Reshaping a nanobody against L(+)-tartrate dehydratase subunit alpha

The surface this nanobody covers is formed mainly by two helical stretches and an adjoining loop of the alpha subunit of bacterial L(+)-tartrate dehydratase. It mixes small nonpolar side chains with polar and charged ones. All the structures and outcomes described here are computed predictions, assessed at the interface, and none is measured.

Target sequence: MFADIGEELHIEGSLEQAVNEGVRLAYTEGYLRKSVLDPITRKNTLDNTPAVLHIRFVPGDKLLLTVVPKGFGSENMSRLVMLSPSAGLPGILDTIVSTVVSAGASACPPVVVGVGIGGTMETAALLAKRQLLRPLGEPAERSDLAEIEREALERINQTGIGPMGLGGITTALAVHIGALPTHIAGLPVAVNLQCHACRHASEEI

Starting nanobody sequence: QLQLVESGGGLVQAGGSMRLSCAASRNIESMLAGWHRQAPGKQRELVAKIYYDGTDYADSVKGRFTISRDNTKNTVYLQMNSLKVEDTAVYYCAAYDFREKQHYWGQGTQVTVSS

Folding the sequences together gives this model.
């Protein structure tokens, strides 16, 4: 879940507690699968909490909440690579395409491919996941990123073409790339995959 | 303008291992490489594919077969372990060039797994 919090907004009570209560009620009252557990003990939380909540502050007085249900078939196939800066654009493209090749059927193709370039290890990973919120097929505003998106998408869908060029299945619906300024010595590249069947919903308050 | 030549096939007992090699006539580092197989009376099927460090396998061979490559030798390998009679087929090396949008195929090598 993403929360874009207006800098002028006043919130009474705990946003995190309200989010977790909403998640608990949705999964409990909807009789949904209880899929959250301790990573070591494997004890189930039985209410799908705590929610994964990402917060940023934005100008204004509004709260934008975006819910992103995520299956772990695609999440498990996501990748973060700390490239050498000398790898350049070719290295970025190779990372995107090789991540999708390795995902295969486990990501439930066709997928949406979110890519984060630059920043740090953790901010690149978050940026990649935020790219999944972009409307399907809407190009990046930066023309250089939009060109990389088109090239990556073409290559990805060529990996799904069978022998002799017969009967290829669309492997990806879109590639959405964001970039952040990064240290001169670094080139983080994160690739987050989402199944074509997944949806997100947003609400402004 | 790319030649692919498979080698390493032959007769092997069930439960055995075998390594196939595919020698390319030029550098294929930037290409999608793979192995396909065709059993008698059946359609050719994907066995494994590799692109840089990304790999994928047919469900029937996962955990038993490993695709790899050595770019200094322009060679793609298929390590086949725990072989079964149903793995008996002609194995073809393939490469796809993203720039030319062209598939290249080897002539095939026979693998026969005896019970």
């Amino acid at each position: 879940m993403f929360a874009d919090i207006g800098e002028e907004l006043h919130i009474e009570g705990s946003l995190e507690q309200a989010v977790n209560e909403g998640v608990r009620l949705a999964y409990t009252e909807g009789y949904l699968r209880k899929s959250v557990l301790d990573p070591i003990t494997r004890k189930n939380t039985l209410d799908n909490t705590p929610a994964v909540l990402h917060i940023r502050f934005v100008p204004g007085d509004k709260l934008l909440l975006t819910v992103v249900p995520k299956g772990f078939g695609s999440e498990n196939m996501s990748r973060l690579v700390m490239l050498s800066p000398s790898a350049g654009l070719p290295g970025i493209l190779d990372t995107i395409v090789s991540t999708v090749v390795s995902a295969g059927a486990s990501a439930c193709p066709p997928v949406v491919v979110g890519v984060g370039i630059g920043g740090t290890m953790e901010t690149a990973a978050l940026l990649a996941k935020r790219q999944l919120l972009r409307p399907l097929g809407e190009p990046a505003e930066r023309s250089d990123l939009a060109e990389i998106e088109r090239e990556a998408l073409e290559r990805i869908n060529q990996t799904g073409i069978g022998p002799m060029g017969l009967g290829g299945i669309t492997t990806a619906l879109a590639v959405h790339i964001g970039a952040l300024p990064t240290h001169i010595a670094g080139l983080p590249v994160a690739v987050n995959l989402q199944c074509h069947a997944c949806r997100h919903a947003s609400e402004e308050i | 303008q790319l030649q692919l030549v498979e080698s390493g096939g032959g007769l092997v007992q069930a439960g055995g291992s075998m390594r196939l090699s595919c020698a390319a006539s030029r550098n294929i580092e930037s290409m999608l490489a793979g192995w396909h197989r065709q059993a008698p009376g059946k359609q050719r099927e994907l066995v494994a594919k590799i692109y840089y460090d990304g790999t994928d396998y047919a469900d029937s061979v996962k955990g038993r077969f490993t695709i790899s490559r050595d770019n200094t030798k322009n060679t793609v390998y298929l390590q086949m372990n725990s072989l079964k009679v149903e793995d008996t087929a002609v194995y073809y090396c393939a490469a796809y060039d993203f720039r030319e949008k062209q598939h290249y195929w080897g002539q095939g090598t026979q693998v026969t797994v005896s019970s």

Numbering is sequential along each chain and follows no antibody scheme. At the start, the binder's CDR2 faces the target helix bearing Asp94, Val97, Ser98, Val101 and Ser102. CDR3 meets the other helix at Glu154, Arg155, Gln158 and Thr159, CDR1 also reaches Thr159, and the framework rests against Pro163 in the target's loop. Each round makes one or more replacements in the current lead, the best design so far, and is compared with it.

Round 1 makes Phe98Ala in CDR3, and the prediction is a large loss in affinity. The phenylalanine lies against target Arg155, Gln158 and Thr159, whereas the alanine variant cannot be placed on the target with confidence. A ring can cover the carbon-rich parts of these polar side chains, and a methyl group is probably too short to do so. Phe98 stays.

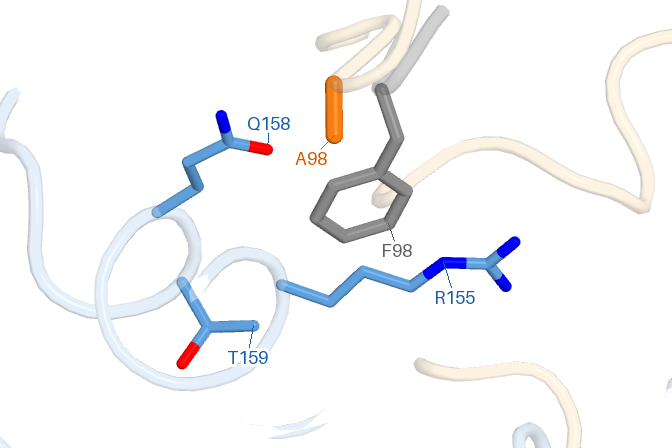
Phe98Ala is laid onto the earlier design's pose beside target Arg155, Gln158 and Thr159, with the old side chain gray, the new one orange and target residues blue. These views use one predicted model apiece and draw its polar contacts as dashes; the text counts only contacts that most of the models share.

Round 2 pairs Met31Phe in CDR1 with Tyr96Val in CDR3, and this variant is predicted to bind far less strongly. Met31 has no consistent partner on the target, while Tyr96 rests against target Gln158. With bulk added at one site and removed at the other, no reliable bound arrangement emerges. The two effects cannot be separated here, and the starting design remains the current lead.

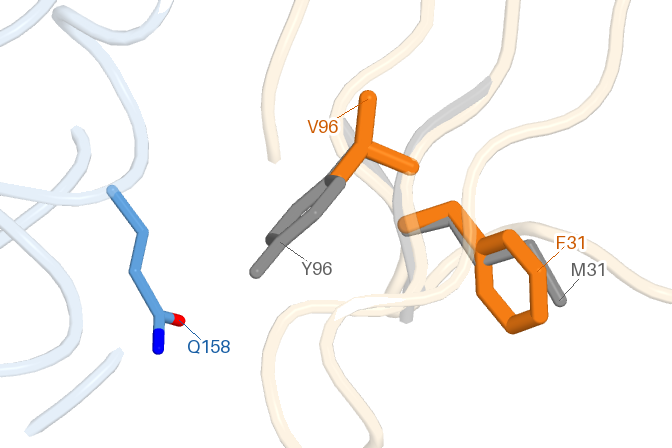
Tyr96Val and Met31Phe are laid onto the earlier design's pose, with target Gln158 drawn.

In round 3, with Gly54Ala in CDR2, predicted recognition of the target improves. Glycine only grazes target Ser98, Val101 and Ser102, but alanine sits against all of them, suggesting that its methyl group fills a small gap. Binder Arg44 also comes to rest on target Pro163. Meanwhile binder Asp53 loses its salt bridge to target Arg79 and its hydrogen bond to Ser98, and the backbone of binder Thr55 loses its bond to target Ser102. The closer fit apparently outweighs these losses, and Ala54 is carried forward.

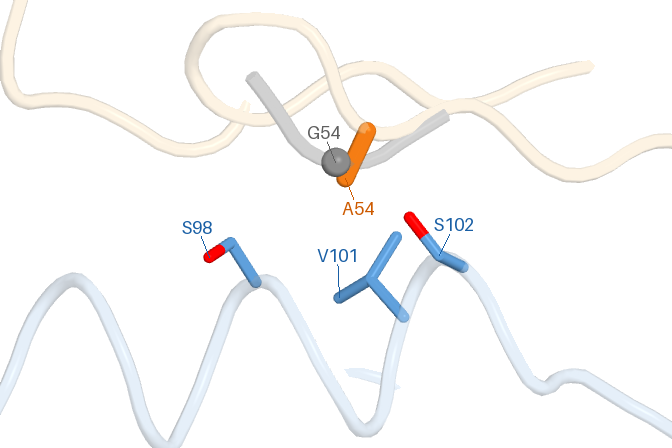
Gly54Ala is shown with target Ser98, Val101 and Ser102.

Round 4 tries Gln102Arg in CDR3, which is expected to leave the binder sticking to the target about as tightly as before. Neither side chain makes a lasting contact with the target, so the added positive charge seems to have nothing to pair with. The current lead keeps Gln102.

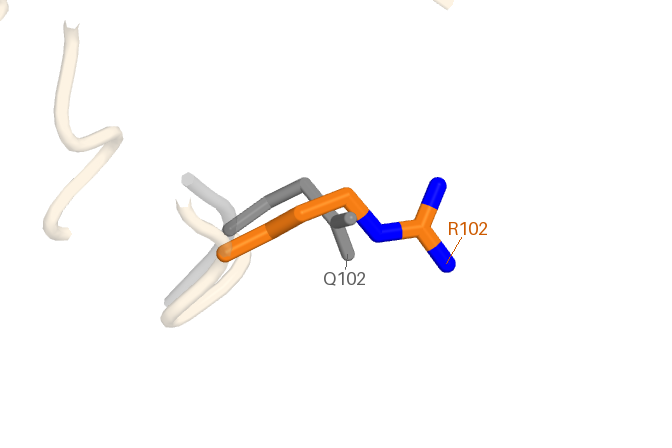
Gln102Arg is shown with no target residue close enough to be drawn.

Round 5 swaps in His103Thr, also in CDR3, and the nanobody ends up a weaker binder in the prediction. Histidine only brushes target Gln158, and threonine has no regular contact. Farther away, binder framework residues His36 and Arg44 both lose their packing against target Pro163. The cost may therefore come from a shift in how this design sits on the loop. The replacement is set aside.

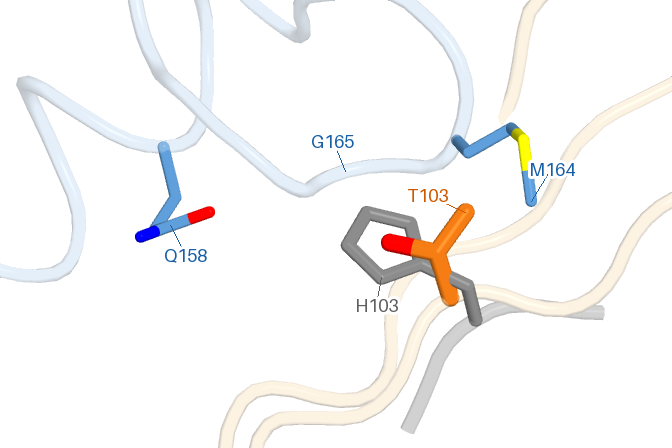
His103Thr is shown with target Gln158, Met164 and Gly165.

The computed outcome of round 6, Lys101Tyr in CDR3, is a greatly destabilized complex. Lysine lies along target Glu154 and forms a salt bridge with it, while the tyrosine variant has no dependable placement. A rigid, neutral ring cannot reproduce the flexible reach and positive charge of lysine, which likely explains the loss. Lys101 stays.

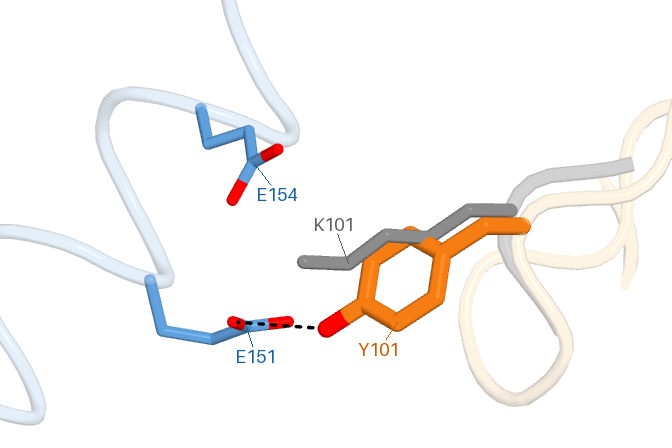
Lys101Tyr is shown with target Glu151 and Glu154.

Round 7 combines Phe98Tyr with His103Thr and gives a large predicted loss in affinity. In the current lead, Phe98 leans on target Arg155 and His103 skims target Gln158; in the variant, the binding geometry is uncertain. The new tyrosine hydroxyl may be hard to accommodate, but His103Thr is already unfavorable alone in this background, so the loss cannot be assigned to tyrosine. The pair is dropped.

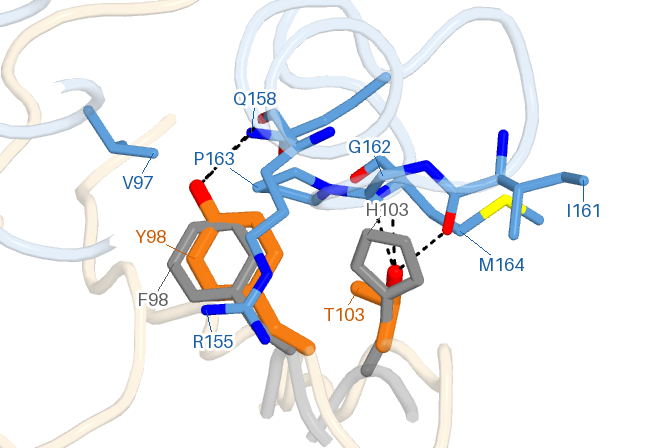
Phe98Tyr and His103Thr are shown with target Val97, Arg155, Gln158, Ile161, Gly162, Pro163 and Met164.

The Tyr52Phe variant of round 8 is predicted to bind about as strongly as the current lead. This CDR2 ring still lies against target Asp94, but without its hydroxyl it cannot donate a hydrogen bond to that residue. The bond seems to be worth little, perhaps because water serves both partners nearly as well. Tyr52 is retained.

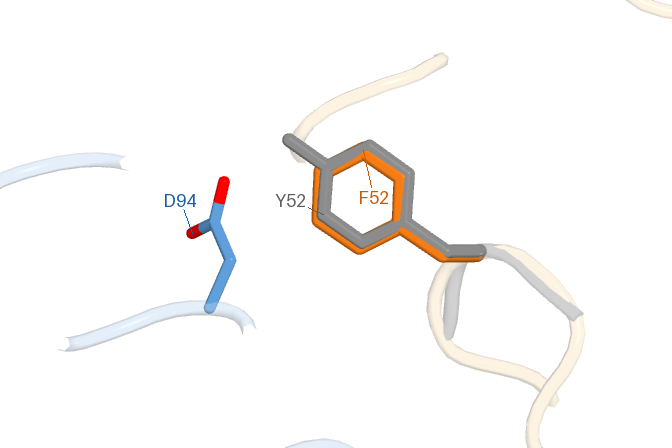
Tyr52Phe is shown with target Asp94.

In round 9, with Thr55Tyr in CDR2, modelled recognition of the target is about equal to that of the current lead. Threonine makes only glancing contact with target Val101 and Ser102, and the much larger tyrosine does no more. Its extra bulk presumably lies outside the interface, and it is not adopted.

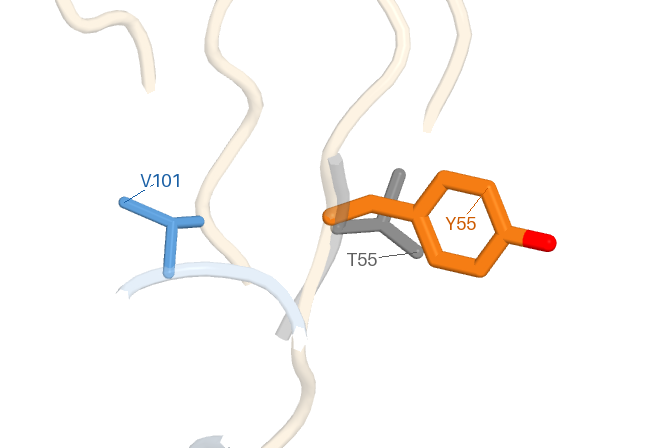
Thr55Tyr is shown with target Val101.

Round 10 tries Thr55His, and the binder is expected to hold the target much as before. Histidine likewise stays at the fringe of target Val101 and Ser102, and its ring nitrogens gain no hydrogen bond to the target. Position 55 appears tolerant of both size and polarity. The current lead is unchanged.

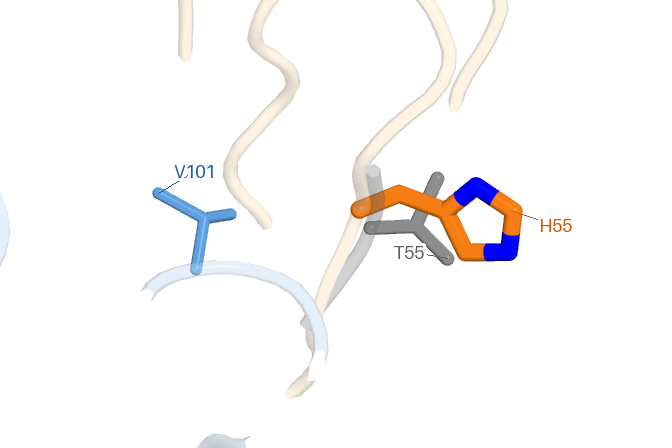
Thr55His is shown with target Val101.

Round 11 brings in Tyr52Arg and Tyr96Val, and the result is a far stronger predicted binder. Arg52 forms a salt bridge with target Asp94 in place of tyrosine's hydrogen bond and packing, and Val96 maintains the contact with target Gln158. Binder Phe98 gains contact with target Val97, and binder His103 now hydrogen bonds to Gln158, although binder His36 leaves target Pro163.

Pairing a positive charge with the aspartate is a plausible source of the gain, but neither replacement is tested alone. Both are carried forward. Since Val96 is accommodated here, Met31Phe becomes the likelier cause of the loss in round 2, though the backgrounds differ.

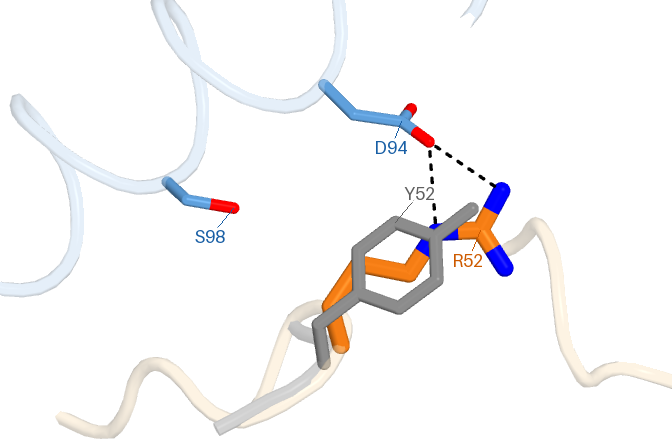
Tyr52Arg is shown with target Asp94 and Ser98.

In round 12, Lys49His with Tyr51His in CDR2 destabilizes the modelled complex. Lys49 lies across target Val101 and hydrogen bonds to the backbone of Thr159, spanning the two helices, whereas the shorter histidine scarcely reaches either. His51 keeps the contact with target Asp94 and Val97, but hydrogen bonds to Ser98 instead of Asp94 and no longer packs against the serine. The lost reach of lysine is a reasonable explanation, though either change could contribute. Neither is kept.

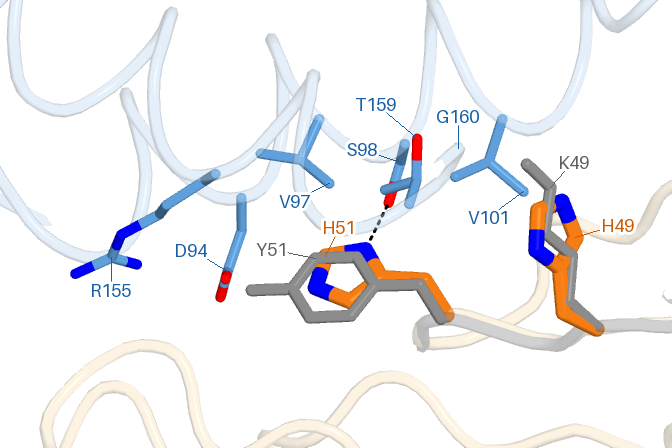
Tyr51His and Lys49His are shown with target Asp94, Val97, Ser98, Val101, Arg155, Thr159 and Gly160.

Round 13 makes the reversion Ala54Gly, with a predicted loss in affinity. Close packing against target Ser98 and Val101 fades to a light touch, and binder His103 loses its hydrogen bond to target Gln158. The polar links from binder Asp53 and Thr55 to target Arg79, Ser98 and Ser102 return, yet evidently do not compensate. This mirrors round 3 and supports the value of the methyl group in a second background. Ala54 stays.

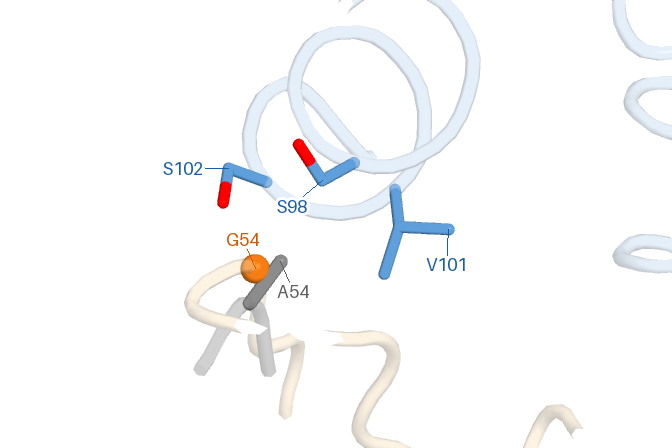
Ala54Gly is shown with target Ser98, Val101 and Ser102.

The Phe98Leu variant of round 14 is expected to bind about as strongly as the current lead. Leucine gives up target Val97 but still covers Arg155, Gln158 and Thr159. Binder Lys101 gains packing against Gln158 as binder Val96 loses it. Set beside the alanine result, this suggests that position 98 needs nonpolar bulk more than an aromatic ring. With no clear advantage to leucine, Phe98 remains.

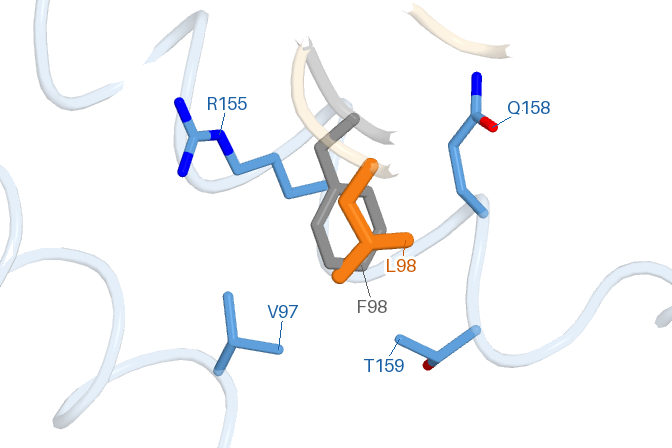
Phe98Leu is shown with target Val97, Arg155, Gln158 and Thr159.

Round 15 combines Tyr51Phe, Thr55Ile and His103Thr, and predicted recognition improves over the current lead. Phe51 gives up the hydrogen bond to target Asp94 but remains seated on Asp94, Val97 and Ser98. Ile55, like threonine, only skirts target Val101 and Ser102. Thr103 loses histidine's bond to target Gln158 and lightly touches Ile161. Elsewhere, binder Gln43 settles on target Pro163, and binder Ala54 on target Ser102.

The gain may reflect better overall packing, but no single replacement can be credited. His103Thr is unfavorable alone in round 5, so either its effect depends on context or its companions outweigh it. All three enter the current lead.

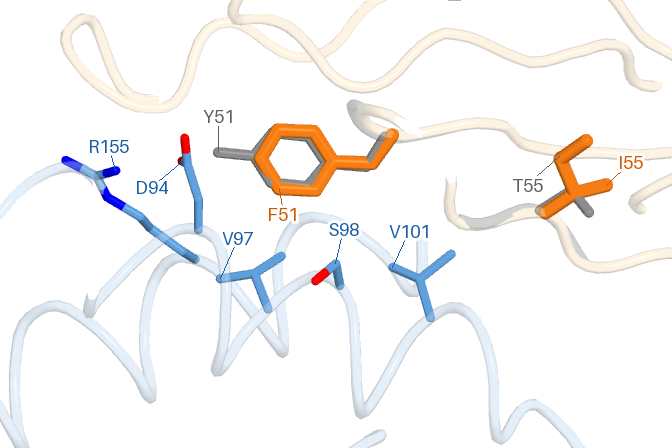
Tyr51Phe and Thr55Ile are shown with target Asp94, Val97, Ser98, Val101 and Arg155.

Round 16 makes Leu32Trp in CDR1, and the binder is predicted to stick far less tightly. Leucine fits against target Thr159, but no convincing complex is found with tryptophan. The broad indole probably exceeds the space available beside the helices. Leu32 stays.

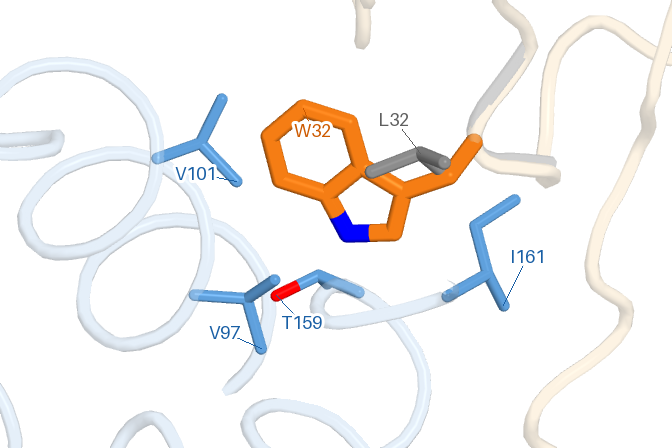
Leu32Trp is laid onto the earlier design's pose, with target Val97, Val101, Thr159 and Ile161 drawn.

Round 17 swaps in Phe51Tyr and Val96Ser, giving a much weaker predicted binder. Tyr51 regains its hydrogen bond to target Asp94 but stops packing against Ser98. Val96 lies against target Gln158 and Ile161, whereas serine holds on to neither. Binder His36 and Gln43 also part from target Ile161 and Pro163, respectively, although binder Phe98 picks up target Val97 and binder Trp105 picks up Pro163. Because earlier leads accommodate Tyr51, the small, polar serine is the likelier cause, though it is not isolated. Both replacements are dropped.

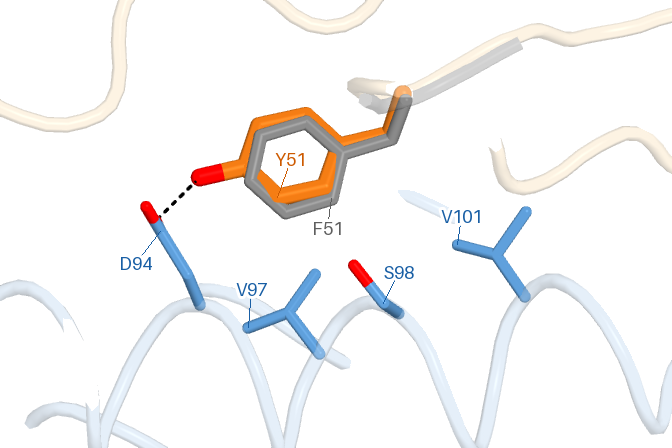
Phe51Tyr is shown with target Asp94, Val97, Ser98 and Val101.

In round 18, Ile55Leu in CDR2 with Asp97Glu in CDR3 leaves the computed stability of the complex about unchanged. Leucine, like isoleucine, hardly meets target Val101 and Ser102, and either acidic side chain only grazes target Gln158. A new hydrogen bond from the backbone of binder Phe98 to Gln158 brings no evident benefit, for reasons the contacts do not reveal. The current lead stands.

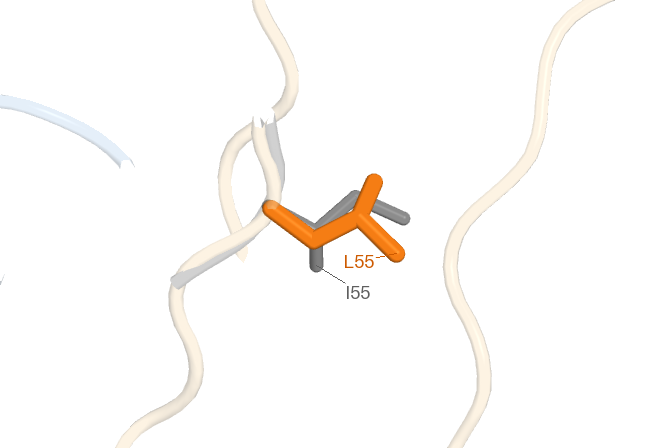
Ile55Leu is shown with no target residue close enough to be drawn.

The best design overall is that of round 15, which carries Tyr51Phe, Tyr52Arg, Gly54Ala, Thr55Ile, Tyr96Val and His103Thr. It is predicted to bind far better than the starting nanobody, and its interface is modelled with confidence.

Final nanobody sequence: QLQLVESGGGLVQAGGSMRLSCAASRNIESMLAGWHRQAPGKQRELVAKIFRDAIDYADSVKGRFTISRDNTKNTVYLQMNSLKVEDTAVYYCAAVDFREKQTYWGQGTQVTVSS

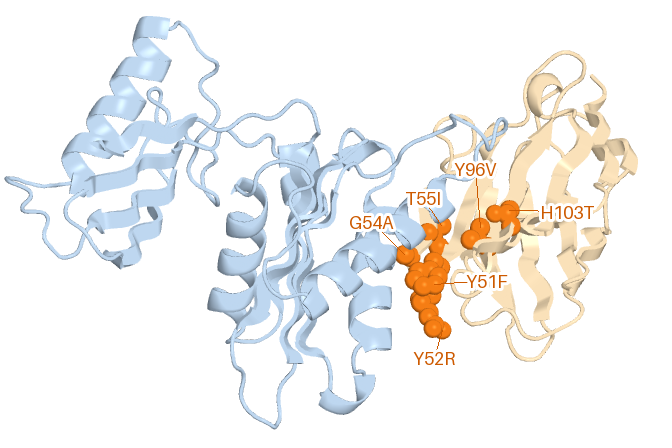
The whole final complex is shown with the target pale blue, the binder pale orange and the side chains that differ from the start as orange spheres.

Against this target, the predictions favor closely fitted nonpolar side chains flanked by positive charges. Along the first helix, they favor a ring at binder position 51 over target Asp94, Val97 and Ser98, and alanine rather than glycine at binder position 54, the only gain isolated by a single replacement. Along the second helix and loop, they favor leucine at binder position 32, phenylalanine or leucine at 98, and valine at 96, with the framework resting on target Ile161 and Pro163. Binder Arg52 and Lys101 pair with target Asp94 and Glu154, respectively, while binder Lys49 spans the helices. The evidence for positions 49, 51 and 96, and for arginine at 52, comes from combined replacements.

The predictions disfavor shrinking binder position 98 to alanine, enlarging 32 to tryptophan, or exchanging the lysine at 101 for tyrosine. Less certainly, they disfavor phenylalanine at 31, histidine at 49 and 51, serine at 96 and tyrosine at 98. Peripheral binder positions 55, 97 and 102 appear to tolerate the replacements tried. An added hydrogen bond is no assurance of better predicted binding on this surface, especially when it comes at the expense of close packing.